An asparagine on a helix of the target, an RNase H type-1 domain-containing protein, lies at the heart of this binding site. Around it are hydrophobic and polar helical side chains, strand residues and a short stretch of loop. The binder is a nanobody, and each chain is numbered sequentially. All structures and the effects of all substitutions are computed predictions, not measurements.

Target: MPDFYIDGQSLGNQQRGQPRRAKIAVAFKEKPTSGFELHWEEIGDRTNNEAEYYALIKALNMIQEKWPELGAAATRKGVEPIKIYSDSLLIVNQVKGVYEVTDSRLRQLCDTTRSLMKKLGSVKLEWVQREGNYAGQWLEERWKGGKVEVVNDGQPGEVVAKV

Starting nanobody: EVQLVESGGGLVQPGGSLRLSCAASGFPLLYVLNIGWVRRAPGKGEELVARISISFGTTSYADSVKGRFTISADISKNTAYLQMNSLRVEDTAVYYCAKSNLVTATSASDYDYWGQGTLVTVSS

Here is the predicted structure of the unmutated complex.
């Protein structure tokens, strides 16, 4: 089953009312022996936590669109669920219901995430340390994932990044 | 198999109304990041007139239609709609339902799959 890595980062200066400039990335392998496929885009004025949720929702959309049978296969006994890794302990625990979500925008995104995960079938959101998050590695220009095909979803036709 | 099928176009007088439908099949609308209505008028480029994200709970409209057009969706019917009121001659176009895998899909070029379109003619 493919494993997904997600990360969202807000890179803007929030002082003096400047718009935030957030980016998201989703990284996955189609097969264990494949290189990574990484999709990223700028998403505009979003906080770090909003960006993390947007990256997670984008990954769920990609799972449904590209592998609807893999989502269904993950619900059958003896088949491992599709795993999505985030290095945000806050987001992981909010989605799992361990943390209460008091911010109204984050609550809406959390509810959307749970609805998508439930409808998709057995998908798991797991925490991963920052050093092991390939999506975050790419966004921070510290990629260590080996071969990768990089797609800028906001500007189609981007050249595949090198290993 | 992914399909978007538009319906509801036709001939209408200025000031009239039409409701366009976009029936989706092969995928649930709930998972689509953005559904949009794009129009192409004779001799003109493509214009994204309305956009909805069910996942994010947001909508947006081109300035040319703001206040007159309303985009909506019914998840249970897997169908998106464009309610067009106070129609003008310049609204005459082929209207396409389109979807995008982008979180921010603000122009027609951001949409990667389009239906076949439905013709709306507004004339006296």
């Amino acid at each position: 089953m493919p494993d997904f890595y997600i990360d969202g980062q807000s890179l803007g200066n929030q002082q003096r009312g400047q718009p935030r400039r957030a980016k998201i990335a989703v990284a996955f392998k189609e097969k264990p022996t494949s290189g990574f496929e990484l999709h990223w885009e700028e998403i505009g004025d979003r906080t770090n936590n909003e960006a993390e949720y947007y990256a997670l929702i984008k990954a769920l959309n990609m799972i449904q669109e590209k592998w609807p049978e893999l989502g269904a296969a993950a619900t059958r006994k003896g088949v491992e669920p599709i795993k999505i890794y985030s290095d945000s302990l806050l987001i992981v625990n909010q989605v799992k219901g361990v943390y209460e979500v008091t911010d109204s925008r984050l609550r809406q995104l959390c509810d959307t995430t749970r609805s998508l995960m439930k409808k998709l079938g057995s998908v798991k959101l797991e925490w991963v340390q920052r050093e092991g998050n390939y999506a975050g590695q790419w966004l921070e220009e510290r990629w260590k994932g080996g071969k990768v095909e990089v797609v800028n979803d906001g500007q189609p036709g981007e050249v595949v990044a090198k290993v | 198999e992914v399909q978007l099928v538009e319906s509801g176009g036709g001939l209408v007088q200025p000031g009239g109304s039409l409701r366009l439908s976009c029936a989706a099949s092969g995928f649930p609308l709930l998972y689509v990041l953005n559904i949009g209505w794009v129009r192409r008028a004779p001799g003109k480029g493509e214009e994204l007139v309305a956009r909805i994200s069910i996942s994010f709970g947001t909508t947006s409209y081109a300035d040319s239609v703001k206040g007159r057009f309303t985009i909506s969706a019914d998840i249970s019917k897997n169908t998106a709609y464009l309610q067009m009121n106070s129609l003008r001659v310049e609204d005459t176009a082929v209207y396409y339902c389109a979807k995008s895998n982008l979180v921010t899909a603000t122009s027609a070029s951001d949409y990667d799959y389009w239906g076949q379109g439905t013709l709306v003619t507004v004339s006296s």

At the outset, the binder's CDR1 loop meets that asparagine, target N61. CDR2 reaches target Y54, I57 and T112, while CDR3 touches helix, strand and loop. Each variant is made from the best design so far, called the template, and compared with it.

## Y31L+L33P+I54T

What happens with Y31L+L33P in CDR1 and I54T in CDR2? Predicted binding is much weaker. In the template, binder Y31 rests against target Q64, L116 and L120 and hydrogen-bonds to the leucines' backbone. Binder L33 touches target K58 and N61, while binder I54 has no lasting contact. The variant cannot be placed reliably. Losing the tyrosine or constraining the loop with proline could be responsible, but the effects are not separable.

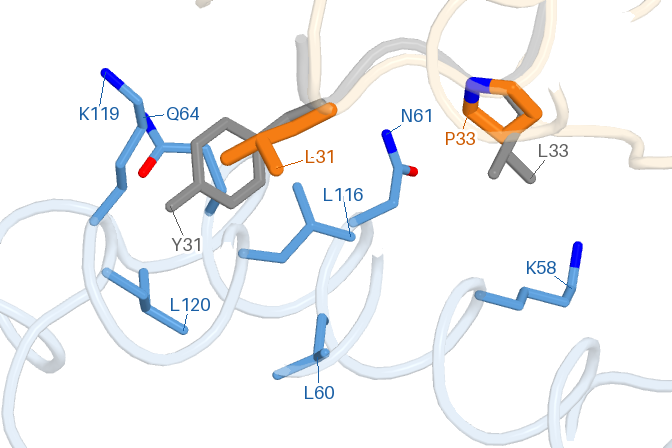
Y31L+L33P laid onto the template's pose near target K58, N61, Q64 and L116, with old side chains gray, new ones orange and target residues blue. Throughout, dashed lines are the polar contacts of just the one model drawn; the discussion ignores those that don't recur across predictions.

## V32S

How does a small polar side chain fare at CDR1 position 32? V32S is predicted to destabilize the complex greatly. The valine only grazes target N61, yet with serine no dependable binding pose emerges. So marginal a contact does not explain the loss.

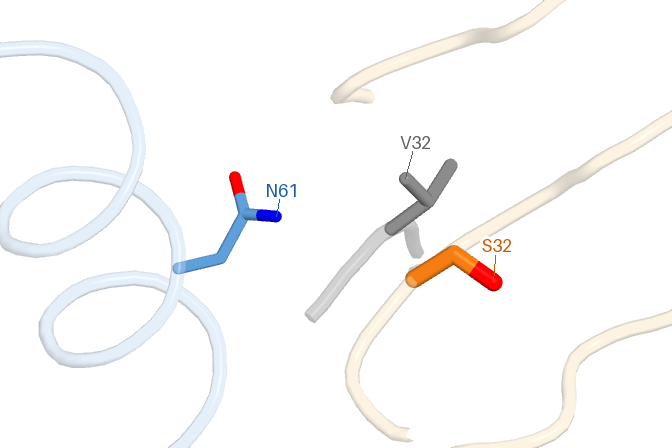
V32S laid onto the template's pose beside target N61.

## Y31L+N101D+V103S

What follows when Y31L in CDR1 joins N101D+V103S in CDR3? The modelled interface deteriorates sharply. Besides altering the tyrosine, this replaces binder N101, which hydrogen-bonds to target E65, and binder V103, which nestles against target E41, I43 and Y54. The new contacts are uncertain. Aspartate might repel target E65 and serine offers less hydrophobic surface, but no substitution can be singled out.

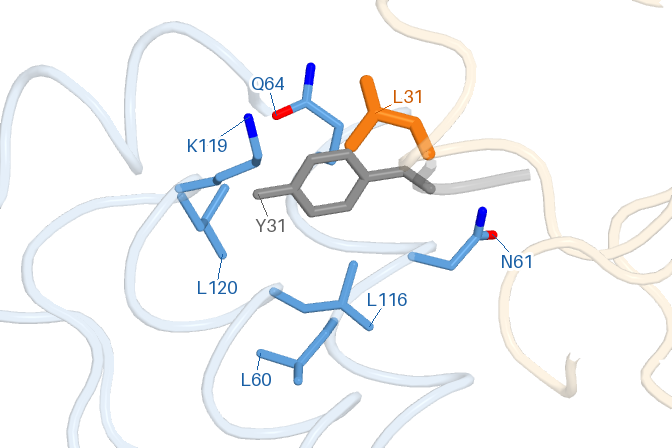
Y31L from this variant, overlaid on the template's pose near target N61, Q64, L116 and L120.

## V32S+L102H+S109V

What does V32S in CDR1 do alongside L102H+S109V in CDR3? Predicted binding is much stronger, and this variant becomes the template. Binder H102 keeps leucine's packing against target D153 and G154 and adds a hydrogen bond to the D153 backbone. Binder S32 still only brushes target N61, and binder position 109 has no consistent contact before or after.

Other contacts shift too. The binder's L30 trades packing on target L116 for a backbone hydrogen bond to target Q64, and its F56 reaches target L109. Binder Y31 gains target S115 but gives up its packing on Q64 and its bond to the L116 backbone. The histidine's new bond is a plausible contributor, though it is not isolated here. Since V32S alone ranks far worse, either its effect depends on context or its companions outweigh it.

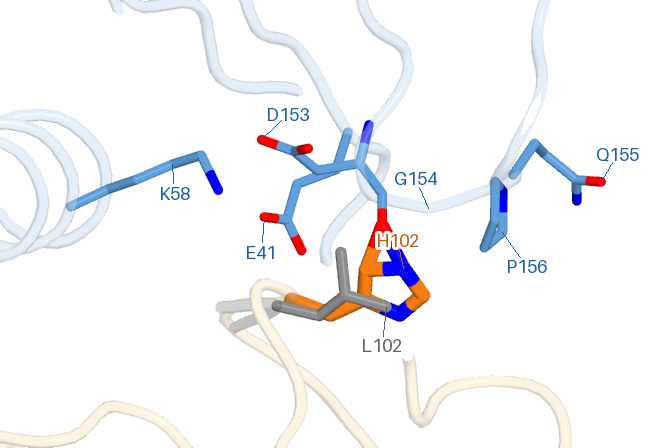
L102H beside target E41, K58 and the stretch from D153 to P156.

## Y31L

What is the effect of Y31L alone? The variant ranks far worse. This CDR1 tyrosine lies against target S115, L116 and K119, with its backbone hydrogen-bonded to target N61. With leucine, the binder's placement is uncertain. Hydrophobicity alone seems insufficient, perhaps because a shorter, branched side chain cannot cover the helix as the ring does.

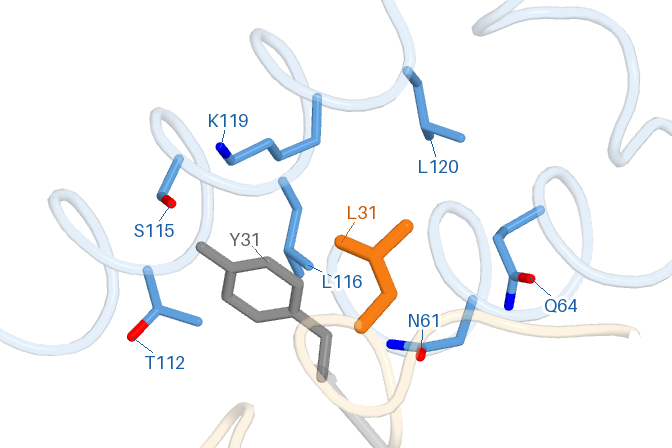
Y31L among target N61, S115, L116 and K119.

## F56W

How does a larger ring, F56W, suit CDR2? The modelled interaction gets much weaker. Binder F56 sits against a hydrophobic patch of target Y54, I57 and L109, and its backbone hydrogen-bonds to target Q108. Tryptophan yields no trustworthy pose, suggesting that its fused rings fit this patch poorly.

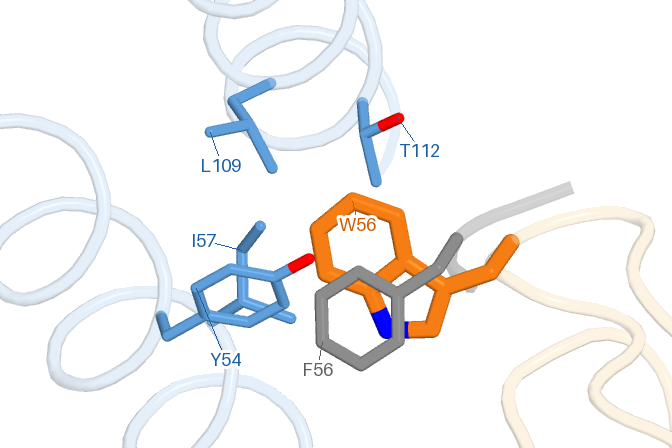
F56W near target Y54, I57, L109 and T112.

## S32V+H102I+V109S

What if S32V+H102I+V109S restores two starting residues and puts isoleucine at binder position 102? This is predicted to destabilize the complex severely. The histidine that bonds to the backbone of target D153 is gone, and no clear arrangement results. Neither reverted position has much target contact in the template, which makes H102I a suspect, but the three changes are confounded.

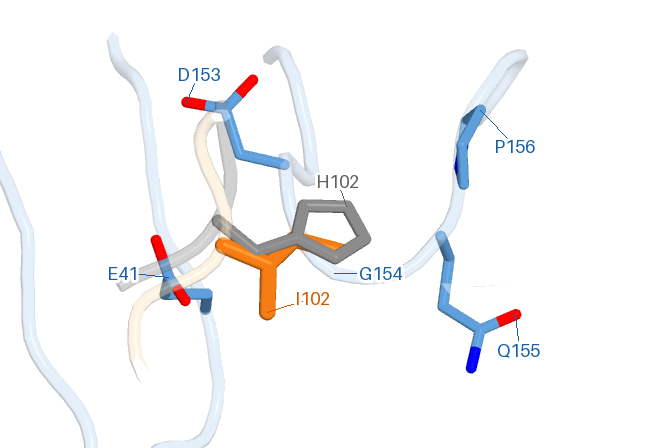
H102I from this variant, laid onto the template's pose near target D153 and G154.

## V103L

What does one more carbon, V103L, do in CDR3? Predicted binding is far weaker. Binder V103 fits among target I24, E41, I43, Y54 and K58, where strands meet a helix, and its backbone hydrogen-bonds to E41. The leucine variant has no reliable pose. The pocket probably suits valine's compact shape better than a longer side chain.

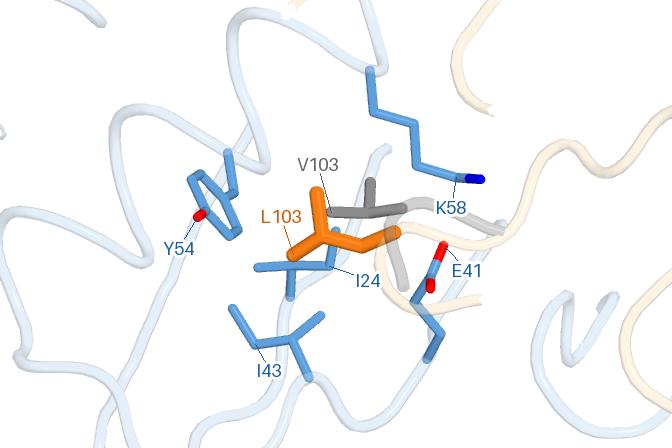
V103L overlaid on the template's pose among target I24, E41, I43, Y54 and K58.

## F56Y

How does adding a hydroxyl to the CDR2 ring, F56Y, play out? The modelled interface deteriorates greatly. Phenylalanine's packing with target Y54, I57 and L109 gives way to an uncertain placement. Burying a hydroxyl may be costly, and together with F56W this suggests little room for extra bulk or polarity.

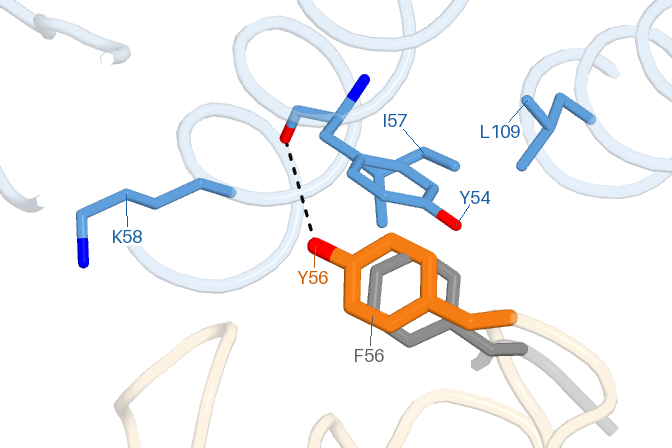
F56Y beside target Y54, I57, K58 and L109.

## Y31D

What comes of an acidic residue in CDR1, Y31D? It ranks far worse, with no well-defined complex. Aspartate could in principle pair with target K119, but it is short and lacks the broad surface that tyrosine presents to target S115 and L116. Lost packing would explain both this result and Y31L.

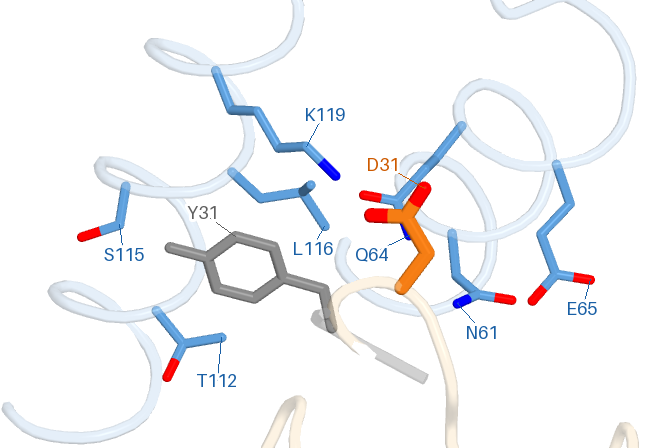
Y31D laid onto the template's pose near target N61, S115, L116 and K119.

## S55M

How does CDR2 respond to the longer side chain of S55M? The modelled interaction gets far weaker. Binder S55 hydrogen-bonds through its backbone to target T112, whereas methionine's contacts cannot be assigned. Methionine has the same backbone, so its bulk may prevent the close approach that this bond needs.

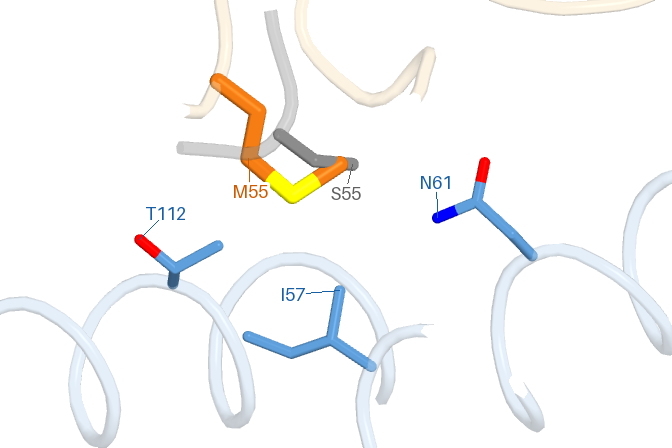
S55M near target I57, N61 and T112.

## L33V+G57S+D112Y

What results from one substitution in each CDR, L33V+G57S+D112Y? Predicted binding is much weaker. In the template, binder L33 leans on target N61, binder G57 skims target Q108, and binder D112 has no persistent partner on the target. The variant finds no convincing pose. Reduced packing or the loss of glycine's flexibility could matter, but the cause is unresolved.

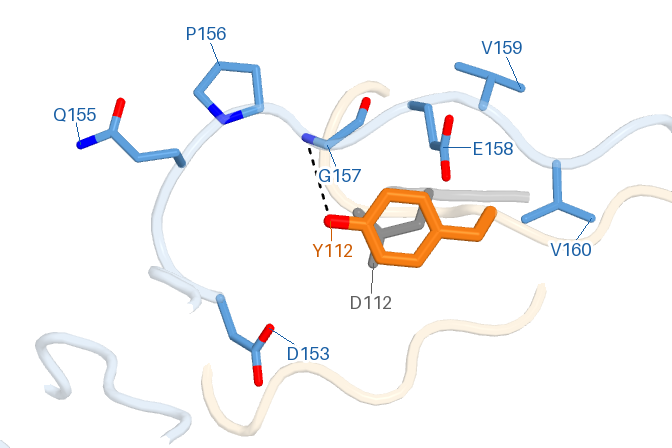
D112Y from this variant near target D153 and Q155 through V160.

## D112Q

What happens when D112Q removes a negative charge from CDR3? The substitution is predicted to stabilize the complex and is carried into the template. Neither aspartate nor glutamine touches the target steadily, so direct contacts do not explain the gain. Longer-range electrostatics or a change in loop shape are possibilities.

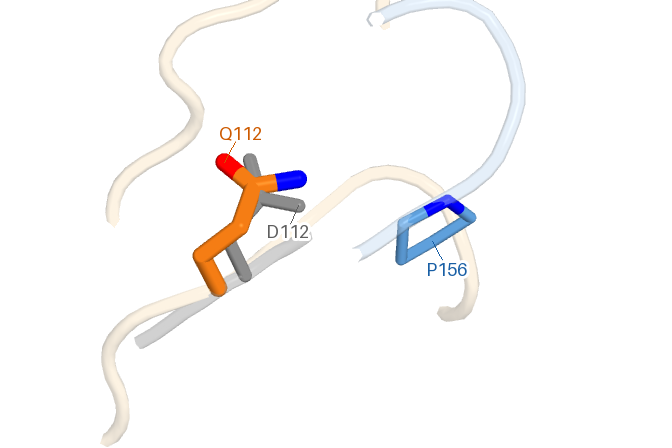
D112Q with target P156 nearby.

## P28T

How does exchanging a CDR1 proline, P28T, affect the design? The modelled interface deteriorates markedly. Binder P28 rests on target Q64, and with threonine the pose becomes unreliable. Proline also restricts the backbone, so it may hold CDR1 in a shape that suits the target's helices.

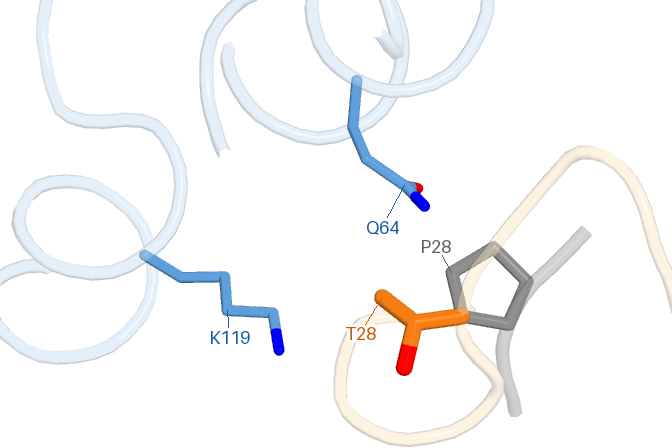
P28T near target Q64 and K119.

## L29I

What does moving a side-chain branch, L29I, do in CDR1? The variant ranks worse, though the drop is smaller than with P28T. Neither residue makes sustained contact with the target, so any explanation is indirect, such as altered packing within the loop.

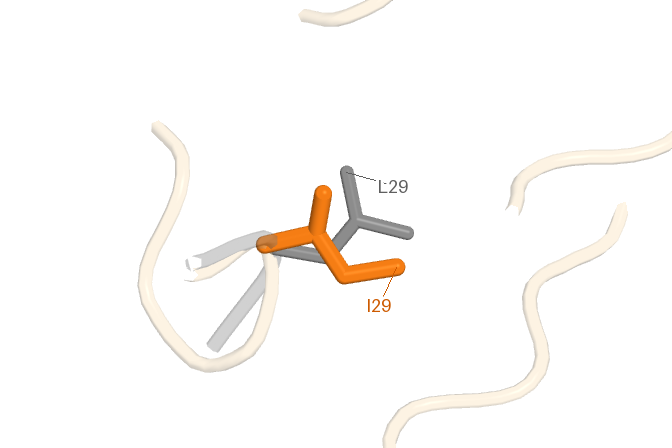
L29I, with no target residue close enough to be drawn.

## Y31V

How does a compact hydrophobic residue, Y31V, fare in CDR1? Predicted binding is far weaker. In the current template, binder Y31 spans target T112, S115, L116 and K119, while the valine variant cannot be positioned with confidence. Leucine, aspartate and valine all lack tyrosine's ring, reach and hydroxyl, and these variants do not distinguish which feature matters most.

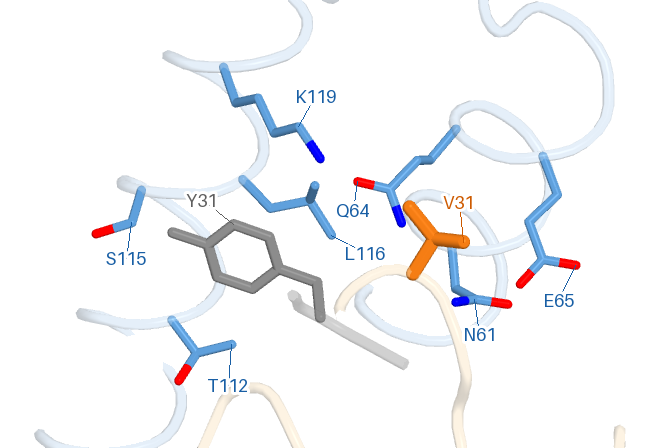
Y31V overlaid on the template's pose near target N61, T112, S115, L116 and K119.

## H102I

What is the effect of H102I alone in CDR3? The modelled interaction gets much weaker, leaving no dependable pose. Histidine lies against target D153 and G154 and bonds to the D153 backbone. Isoleucine's side chain cannot hydrogen-bond, and its early branch may fit poorly. Shape probably matters, since the starting leucine also lacks that bond yet still packs against the loop.

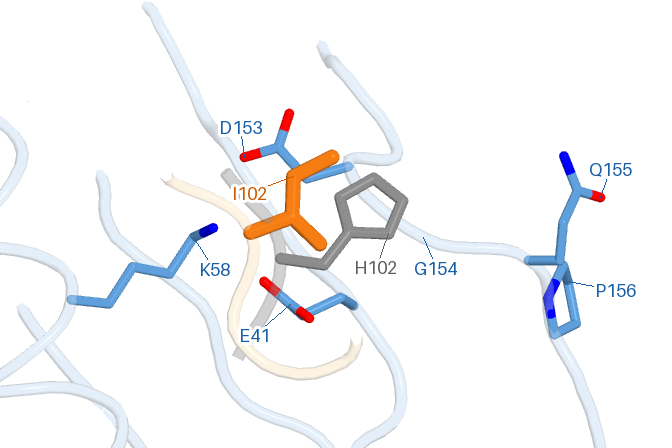
H102I beside target E41, K58, D153 and G154.

## The resulting design

The best design overall carries V32S+L102H+S109V+D112Q. It ranks far better than the start, and its interface is predicted with confidence.

Final nanobody: EVQLVESGGGLVQPGGSLRLSCAASGFPLLYSLNIGWVRRAPGKGEELVARISISFGTTSYADSVKGRFTISADISKNTAYLQMNSLRVEDTAVYYCAKSNHVTATSAVDYQYWGQGTLVTVSS

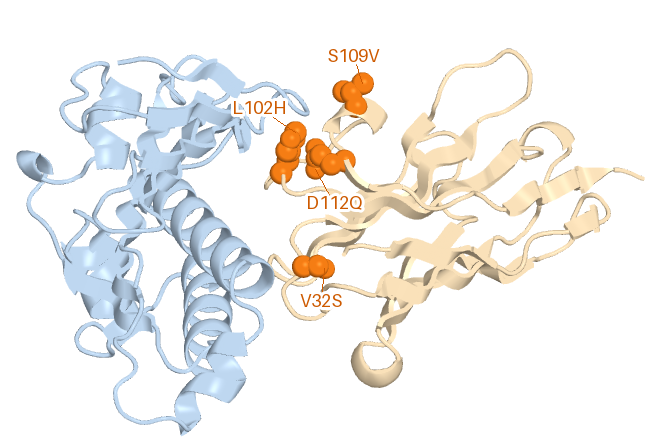
The whole final complex, with the target pale blue, the binder pale orange and side chains that differ from the start as orange spheres.

## What this target wants

The predictions favor a close fit from all three binder loops. In CDR1, they favor tyrosine at 31, lying along the target helix from T112 to K119, and proline at 28 against target Q64. In CDR2, they favor a small serine at 55 beside target T112 and phenylalanine at 56 on the hydrophobic patch. In CDR3, they favor histidine at 102 against the target's D153 loop and compact valine at 103 between strands and helix. The salt bridge from binder K99 to target E65 persists, though no variant tests it.

Away from the steady contacts, the predictions prefer glutamine to aspartate at binder position 112 and leucine to isoleucine at 29. The binder changes they argue against are smaller nonaromatic residues at 31, threonine at 28, methionine at 55, larger or more polar rings at 56, isoleucine at 102 and leucine at 103. Even conservative substitutions can greatly weaken predicted binding at this site.